Scientist: The target is a bacterial helix-turn-helix domain-containing protein, and the binder is an antibody Fv made of two chains, VH and VL. Each chain is numbered sequentially from its own first residue.
Target: MSVSENIEKWTNLKDVQEYLGVGRETLLQWISKRDMPAYKVGRRWMFKLSEVDEWIRSGGAADDTEKKGE
Starting design: VH: QVQLVQSGAEVRKPGASVTVSCKTSGYTSTDPEFVWVRQAPGQGLEWMGVIDPNDDEQYFAQKFKGRVTLTRDTSTSTVFMELSSLRSDDTAIYYCARYNFDFYGDKLTYLGVFWGQGTLVTVSS VL: DIVMTQSPLSLPVTPGEAASISCRSSQSLLQSFGYNWLDWYLQKPGQSPQLLIYLGSNRYTGVPHRFSGSGSGTEFTLKISRVEAEDVGVYYCMQSLSVSTFGQGTKVEIK

Computed backbone of the complex, before any changes:
């Protein structure tokens, strides 16, 4: 029974670093340069892991040589 | 009941340093944000700096950069503010404040905002 | 740093009278999800500051409904619909984007 879990919880930058196994600098670059889905809330970056996972599946973190259509 | 208890009053000479501590109830699963504010006698509130709970980054008002160091000891639930190169116009009451936020759905709520009792720091020759 | 400008700086009121305090920022405080990162505080004589309104218009827990906040972007207003004697003190706006700053304060006192 999934009654209280209909709304996805927000994840902070530190926990996304742990989740993906990457450093802070890499995440900030992905946010600024590769459209990683993230939301600025005051001075904090906040994420939905479902959106991060979809961005990864779409190749957002991949090098340019893995992009379709060149 | 959350309470912030600050260390006692301090007297220093110009050129010295001072450290004010602020102890709170233990942390929850999300680290609270800790802010430092001061108030000189008869003056308004002056924001000094914050430790960002997301990644331990620190932000300082431009006036205090280079003189203020913020640290925390998670094991004792204590945060510290050190002010160096003291001058007589640093005489003030120093406050710590703890912010707890909830961000559920698209709604941000300030669950708790708690202030310490203040610590008088007097700088005199 | 973002400059916060309050007006008036002194506000004598008669009990039961409405009061209004303005706050202007040098930059927009509007951010994601439509939040304006502006809080209002009251410091009663001899006390630590206390939060009244957060994110422009939200009343903090336990704050009487006579307090309301409005505004967006660079201009904000705190209103007290009927001032009571316990409302005397200094009111501050504060922006909380990255490096926060307080306004100069507005002293509310009974005349």
């Amino acid at each position: 029974m999934s009654v209280s879990e209909n709304i996805e919880k927000w994840t902070n930058l530190k926990d996304v670093q742990e989740y993906l196994g990457v450093g802070r600098e890499t995440l900030l670059q992905w946010i600024s340069k590769r459209d990683m889905p993230a939301y600025k809330v005051g001075r904090r970056w906040m994420f939905k892991l479902s959106e991060v996972d979809e961005w990864i599946r779409s190749g957002g973190a991949a090098d340019d040589t893995e992009k379709k259509g060149e | 009941q959350v309470q912030l208890v600050q260390s006692g009053a301090e007297v220093r000479k110009p050129g010295a340093s001072v450290t004010v501590s602020c102890k709170t109830s233990g942390y929850t699963s999300t680290d609270p944000e800790f802010v430092w504010v001061r108030q000189a006698p008869g003056q308004g509130l002056e924001w000094m700096g914050v430790i960002d709970p997301n990644d331990d980054e620190q932000y300082f008002a431009q006036k205090f950069k280079g003189r203020v160091t913020l640290t925390r000891d998670t094991s004792t639930s204590t945060v510290f503010m050190e002010l160096s190169s003291l001058r007589s116009d640093d005489t003030a009451i120093y406050y710590c404040a703890r912010y707890n936020f909830d961000f559920y759905g698209d709604k941000l709520t300030y669950l708790g905002v708690f202030w310490g009792q203040g610590t008088l720091v007097t700088v005199s020759s | 740093d973002i400059v916060m400008t309050q007006s008036p700086l002194s506000l004598p009121v008669t009990p039961g009278e409405a009061a209004s305090i303005s706050c202007r920022s040098s930059q927009s405080l509007l951010q994601s999800f439509g939040y304006n990162w502006l809080d209002w505080y009251l410091q009663k004589p001899g006390q630590s500051p206390q939060l009244l309104i957060y994110l422009g218009s939200n009343r903090y827990t336990g704050v009487p409904h006579r307090f309301s906040g409005s505004g967006s972007g660079t201009e904000f207003t705190l209103k007290i619909s009927r001032v009571e004697a316990e409302d005397v003190g200094v009111y501050y706006c504060m922006q909380s984007l990255s490096v926060s700053t307080f306004g100069q304060g507005t002293k509310v006192e009974i005349k």
How does the starting design sit?

Colleague: Both chains cover a strongly basic patch of the target. On VH, E33 and D55 form salt bridges, E33 with target R43 and R44, D55 with target R24. F103, in the third CDR, packs on target W10, V41 and M46. On VL, first-CDR residues Q31, S32, F33 and W37 line target W10 and the stretch from Y39 to G42, while third-CDR residues S98 and S100 hydrogen-bond to target R43. All of this is modelled: the poses are computed, and so is every change in binding we discuss, with nothing measured.

Scientist: The first candidate carries VH D55N and VL W37N/S100R. D55, in the second CDR, has its salt bridge with target R24; W37 packs on target V41 and G42; S100 hydrogen-bonds to target R43. What happens?

Colleague: It is a far poorer predicted binder than the starting design, which stays the best design so far. The model no longer places the complex with any confidence, so there are no new contacts to read. One plausible factor is charge: D55N removes an acid facing an arginine, and S100R adds a base near another. The three mutations can't be separated.

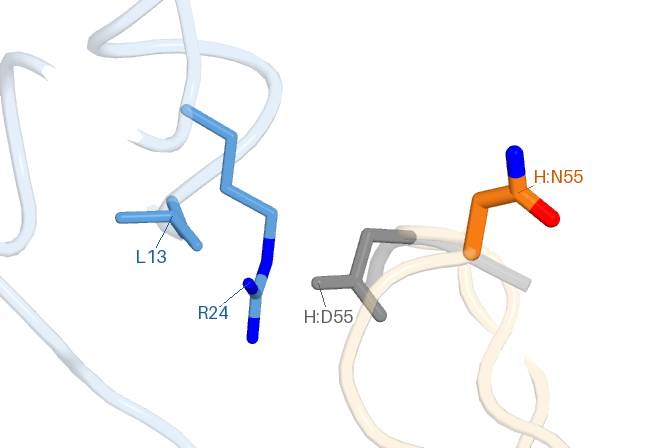
VH D55N with target L13 and R24; the old side chain is gray, the new one orange and the target's residues blue. Dashes in these pictures mark polar contacts in a single prediction; the text goes by what most predictions agree on, which may be fewer bonds.

Scientist: Next, from the same starting design, VH P53F and VL S32D/S98D. P53, in the second CDR, packs on target R44. The S32 side chain hydrogen-bonds to the backbone of target K40, and S98 makes a backbone hydrogen bond to target R43.

Colleague: This candidate is predicted to improve binding, so all three mutations carry forward. D98 gains a salt bridge with target K40 and keeps its backbone bond to R43. D32 still bonds to the K40 backbone, while F53 finds no lasting contact. Acids near a lysine make sense here, though no candidate tests them singly.

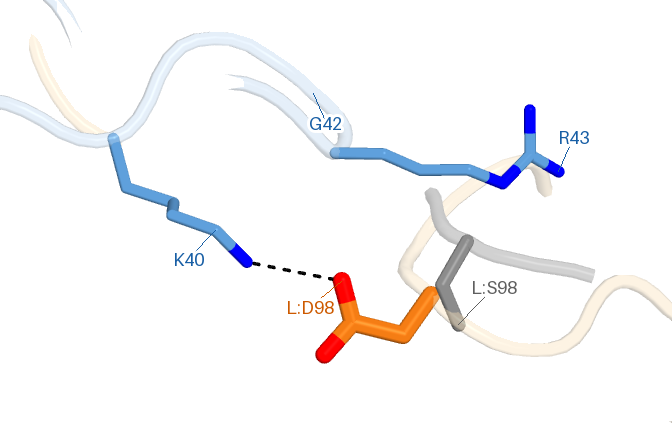
VL S98D with target K40, G42 and R43.

Scientist: Now VL L97G/S100R, both in the third CDR. L97 makes a backbone hydrogen bond to target R43, and S100 also hydrogen-bonds to R43.

Colleague: Predicted affinity is lower than for the best design so far, which is kept. G97 has only a marginal contact with R43, and R100 settles on nothing. D98 loses its backbone bond to R43 as well. An arginine placed near R43 probably meets like charge.

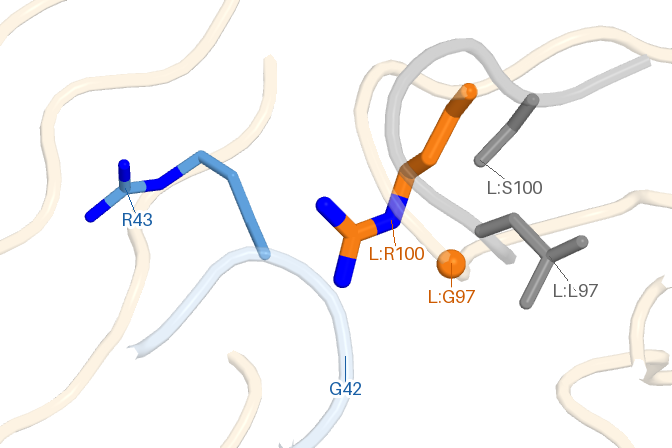
VL L97G/S100R with target G42 and R43.

Scientist: What about VH E33Y with VL S100K? E33, in the first CDR, has a salt bridge with target R43, and S100 has its hydrogen bond to the same arginine.

Colleague: Inferior by the score, so neither mutation is kept. Y33 only grazes target R44, and K100 makes no stable contact. VH N54 picks up contacts with target N12 and R44, but V50, Y104 and L108 each lose one. Tyrosine has no negative charge to offer the arginines, which may be part of the cost.

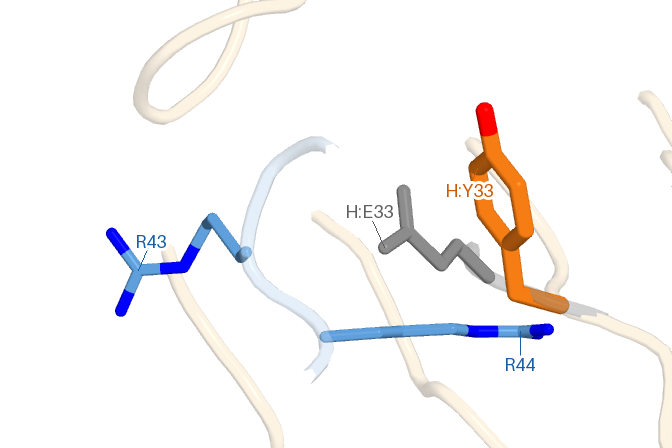
VH E33Y with target R43 and R44.

Scientist: Then VH L108F with VL S96N, both in third CDRs. L108 packs on target V41, and S96 has just a slight contact with target R43.

Colleague: That one is a better predicted binder and becomes the best design so far, with both mutations carried forward. F108 reaches target R44 as well as V41, and N96 hydrogen-bonds to R43. The VH Y59 side chain now bonds to the R43 backbone too, although D52 loses a salt bridge with R44. A larger aromatic and a more capable polar group both fit the gain; which matters more is unknown.

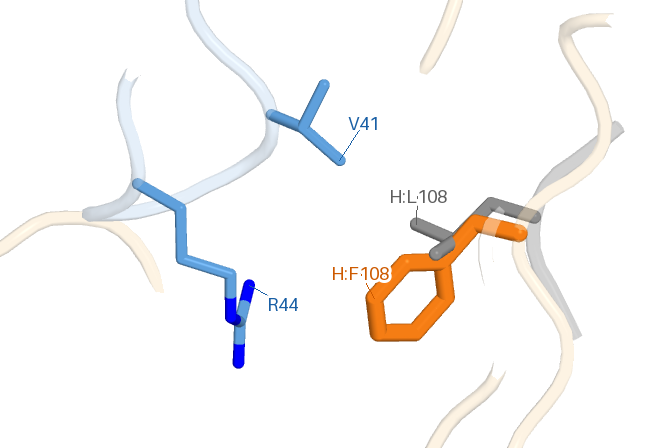
VH L108F with target V41 and R44.

Scientist: On that background, VH V50F and VL Q31K. V50, in the second CDR, packs on target R43. Q31 packs on target K40 and G42, and its side chain hydrogen-bonds to the G42 backbone.

Colleague: The pair is predicted to impair binding, and the best design so far stands. F50 still packs on R43, but K31 holds nothing steadily. E33 also loses its salt bridge with R43. The missing bond to G42 is a likely contributor.

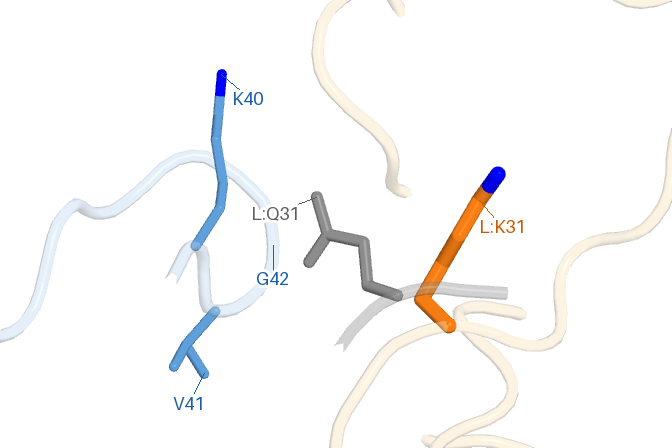
VL Q31K with target K40, V41 and G42.

Scientist: And VH V50Y/F103Y? V50 packs on target R43, F103 on target W10, V41 and M46.

Colleague: A poorer predicted binder than the best design so far, so it is dropped. Y50 keeps R43. Y103 still packs on W10 and M46 and adds R44, but gives up V41. Elsewhere, the Y59 bond to R43 and Q31's packing on K40 and G42 disappear. Tyrosine's polar hydroxyl may suit this largely hydrophobic spot less well than plain phenylalanine.

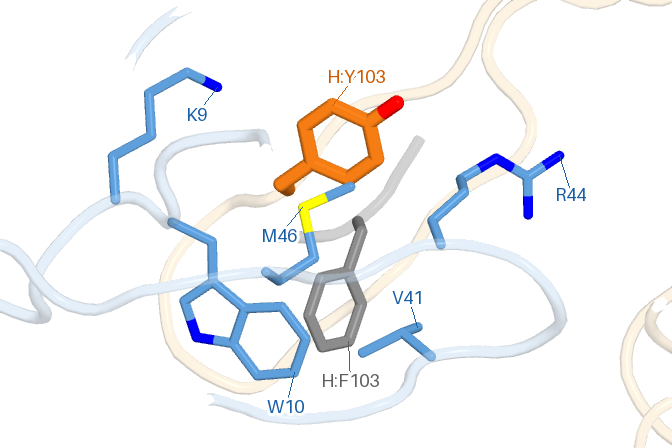
VH F103Y with target K9, W10, V41, R44 and M46.

Scientist: Next, VH Y59W/G105S/D106E. Y59, in the second CDR, packs on target R43 and hydrogen-bonds to its backbone. In the third CDR, G105 lies at the edge of target I7 and W10, and D106 hydrogen-bonds to W10.

Colleague: By the score it is inferior, and nothing is carried forward. W59 packs on R43 without the hydrogen bond, while S105 and E106 have no stable partner. F103 also lets go of W10. The loss of two polar contacts, at 59 and 106, is consistent with the result.

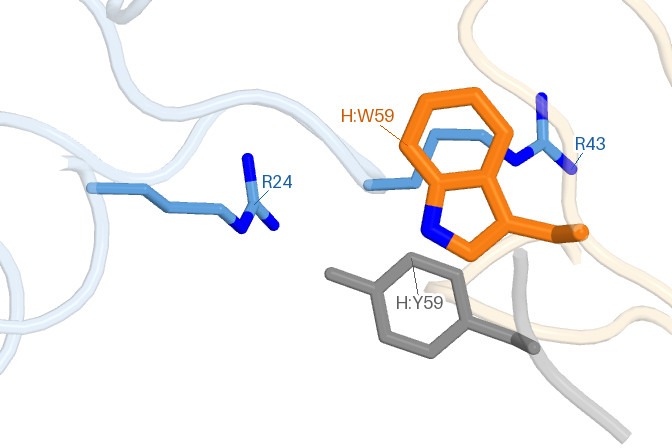
VH Y59W with target R24 and R43.

Scientist: Consider VH F101I with VL Q31I. F101, in the third CDR, packs on target R44; Q31 has its packing on K40 and G42 and its bond to the G42 backbone.

Colleague: Predicted affinity is much lower, and the best design so far remains in place. The whole pose shifts. I101 hardly meets R44, and I31 packs on target V41 instead of its old partners. Isoleucine can't replace glutamine's polar bond, but with the binder moved, the drop can't be pinned on either mutation.

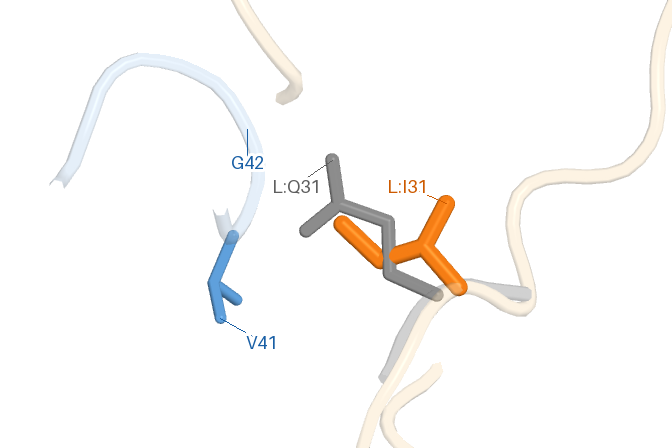
VL Q31I with target V41 and G42, the old binder laid onto the new pose.

Scientist: Another at the same VL position: Q31F, joined by VH Y59K. The old residues are the ones we know, Q31 on target K40 and G42, Y59 on target R43.

Colleague: This candidate is predicted to bind less well than the best design so far, so both mutations are left out. F31 packs on K40 but loses G42, and K59 has little hold on R43. D98 also loses its salt bridge with K40. A lysine facing an arginine is an unfavorable charge pairing, a reasonable partial explanation.

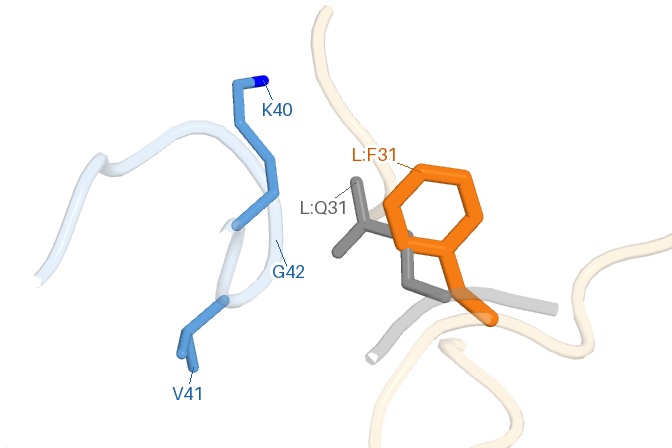
VL Q31F with target K40, V41 and G42.

Scientist: Now VH F103L/F108N. F103 packs on target W10, V41 and M46; F108 packs on target V41 and R44.

Colleague: It comes out as a poorer predicted binder, and the two phenylalanines stay. L103 keeps V41 and M46 but not W10, and N108 touches nothing steadily. D52 gains a salt bridge with R44 while E33 loses its own there. Less aromatic surface against the target is the simplest reading.

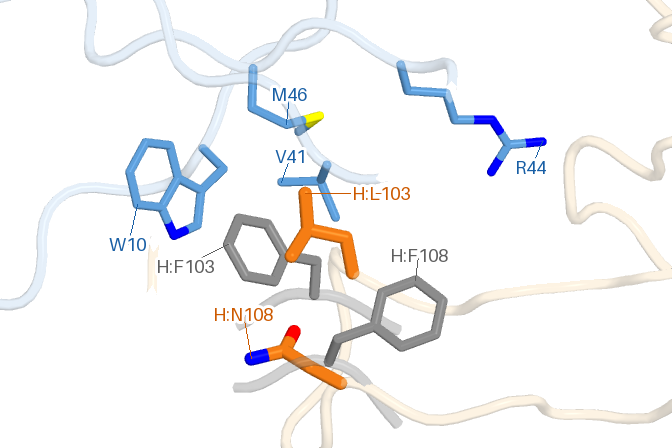
VH F103L/F108N with target W10, V41, R44 and M46.

Scientist: How about going larger at 103: VH Y59F/F103W with VL L97Y? Y59 packs on and bonds to target R43, F103 covers W10, V41 and M46, and L97 makes its backbone bond to R43.

Colleague: The trio is predicted to impair binding relative to the best design so far, which is unchanged. F59 packs on R43 but, lacking a hydroxyl, can't keep the hydrogen bond. W103 retains W10 and V41 but not M46, and Y97 has only faint contact with G42 and R43. D98 loses K40 again. The lost polar contacts may contribute, but the shares are unknown.

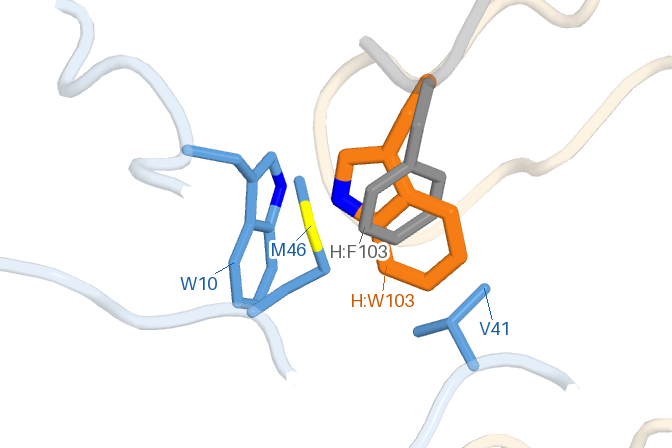
VH F103W with target W10, V41 and M46.

Scientist: Next, VH D106E with VL F33W/S100Y. D106 hydrogen-bonds to target W10, F33 packs on target W10, Y39 and V41, and S100 hydrogen-bonds to target R43.

Colleague: Inferior by the score, so none of the three is adopted. Yet W33 keeps all its packing and adds a side-chain bond to the K40 backbone, and Y100 keeps its bond to R43. E106 loses W10, and contacts from V50, Y59 and F108 go missing. The lost D106 bond may matter, but the contacts don't fully explain this result.

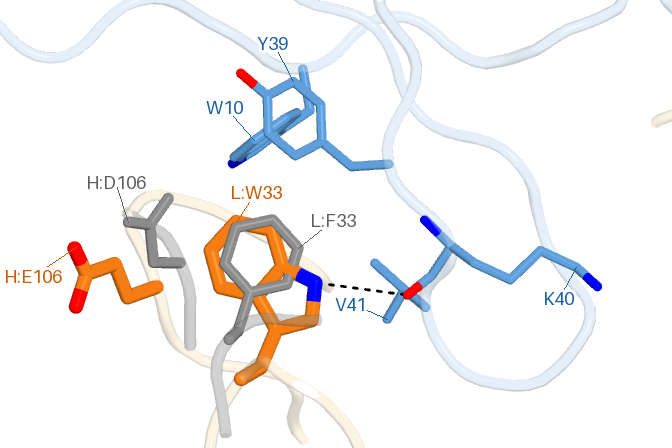
VL F33W and VH D106E with target W10, Y39, K40 and V41.

Scientist: Then VH F103L/D106P, with F103 on target W10, V41 and M46, and D106 bonded to target W10.

Colleague: Predicted affinity is again lower than that of the best design so far, which holds its place. The pose shifts. L103 packs on R44 and M46, leaving W10 and V41, and P106 packs on target I7. Proline's side chain can't make aspartate's hydrogen bond, so W10 loses two partners, a plausible part of the cost.

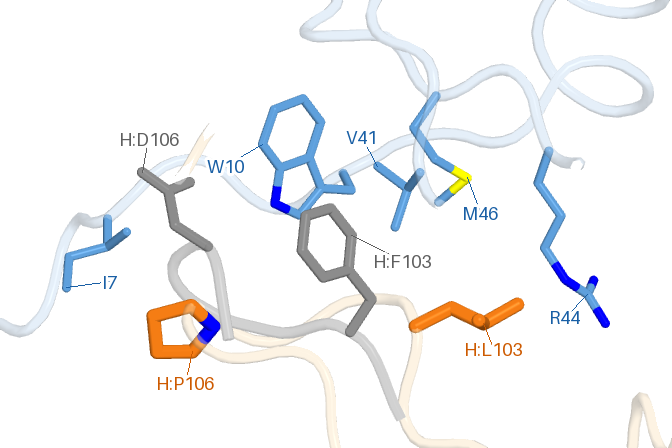
VH F103L/D106P with target I7, W10, V41, R44 and M46.

Scientist: What of VH E33W/G105F with VL N96Y? E33 has salt bridges with target R43 and R44, G105 lies lightly against I7 and W10, and N96 hydrogen-bonds to R43.

Colleague: A poorer predicted binder, and not carried forward. W33 packs on R43 but has no charge to pair with it. F105 packs on target K9 and bonds to W10, backbone to backbone, while Y96 is left with a weak touch on R43. Losing the acid at 33 again looks unhelpful, though it is never tested alone.

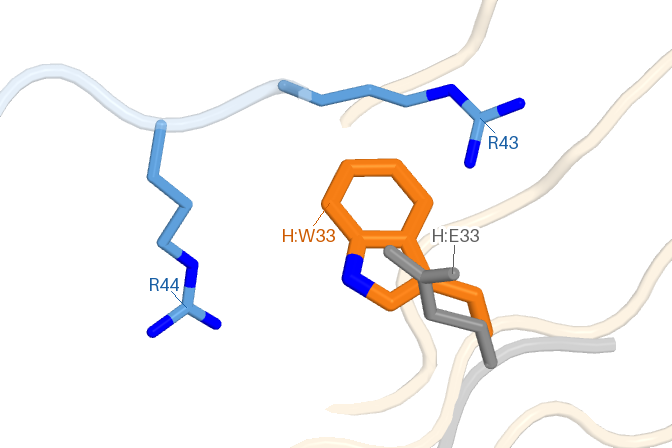
VH E33W with target R43 and R44, the old binder laid onto the new pose.

Scientist: And VL Y35N/L97T? Y35, in the first CDR, has no steady target contact, while L97 makes a backbone hydrogen bond to target R43.

Colleague: This candidate is superior by the score and becomes the best design so far, with both mutations kept. N35 still touches nothing steadily, and T97 preserves the backbone bond to R43. VH G105 gains a backbone bond to target W10, but F108 loses R44 and S100 loses R43. The contacts don't clearly explain the gain.

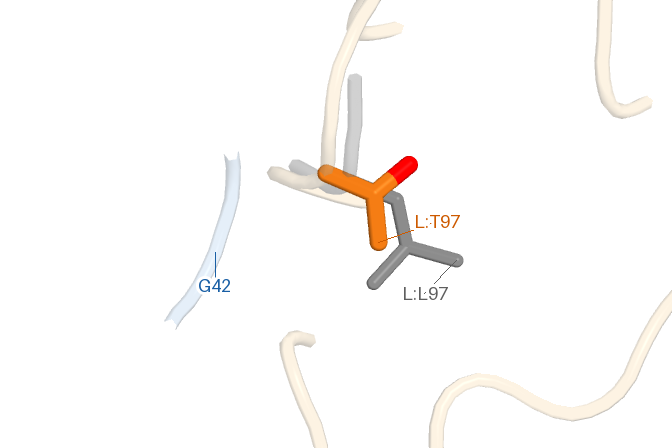
VL L97T with target G42.

Scientist: So which design is best overall, and what does it carry?

Colleague: That candidate. It has VH P53F/L108F and VL S32D/Y35N/S96N/L97T/S98D, and is predicted to bind far better than the starting design. Its modelled interface is only moderately confident, and whether it really binds is unknown.
Final design: VH: QVQLVQSGAEVRKPGASVTVSCKTSGYTSTDPEFVWVRQAPGQGLEWMGVIDFNDDEQYFAQKFKGRVTLTRDTSTSTVFMELSSLRSDDTAIYYCARYNFDFYGDKFTYLGVFWGQGTLVTVSS VL: DIVMTQSPLSLPVTPGEAASISCRSSQSLLQDFGNNWLDWYLQKPGQSPQLLIYLGSNRYTGVPHRFSGSGSGTEFTLKISRVEAEDVGVYYCMQNTDVSTFGQGTKVEIK

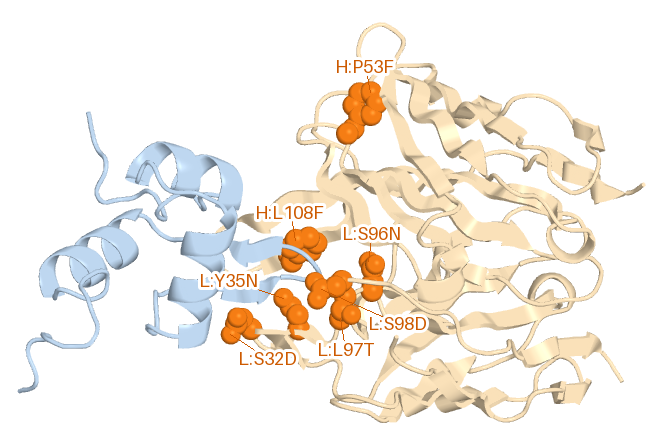
The whole final complex, target pale blue and binder pale orange, with the side chains that differ from the start as orange spheres.

Scientist: What does this target want from a binder?

Colleague: The predictions favor acids against its basic patch. On VH, E33 faces target R43 and R44, and both uncharged replacements, tyrosine and tryptophan, come in poorer candidates. D52 and E57 pair with R44 and R24 in the final model but are never varied. On VL, D98 pairs with K40 and D32 bonds to its backbone.

The hydrophobic center, target W10, V41 and M46, favors phenylalanine at VH 103. Tyrosine, leucine and tryptophan each lose part of that footprint, always in poorer candidates. Phenylalanine at VH 108 also looks useful.

Polar side chains matter around these. Keep VL Q31 for G42, VH Y59 for R43 and VH D106, since every replacement tried there accompanies a poorer prediction. VL N96 offers R43 a hydrogen bond, and at VL 97 threonine keeps the backbone bond that glycine and tyrosine weaken.

Avoid adding lysine or arginine facing this patch: at VL 31, VL 100 and VH 59, such candidates all fare worse. Every one of these candidates combines mutations, so these are leanings to test one at a time, not settled rules.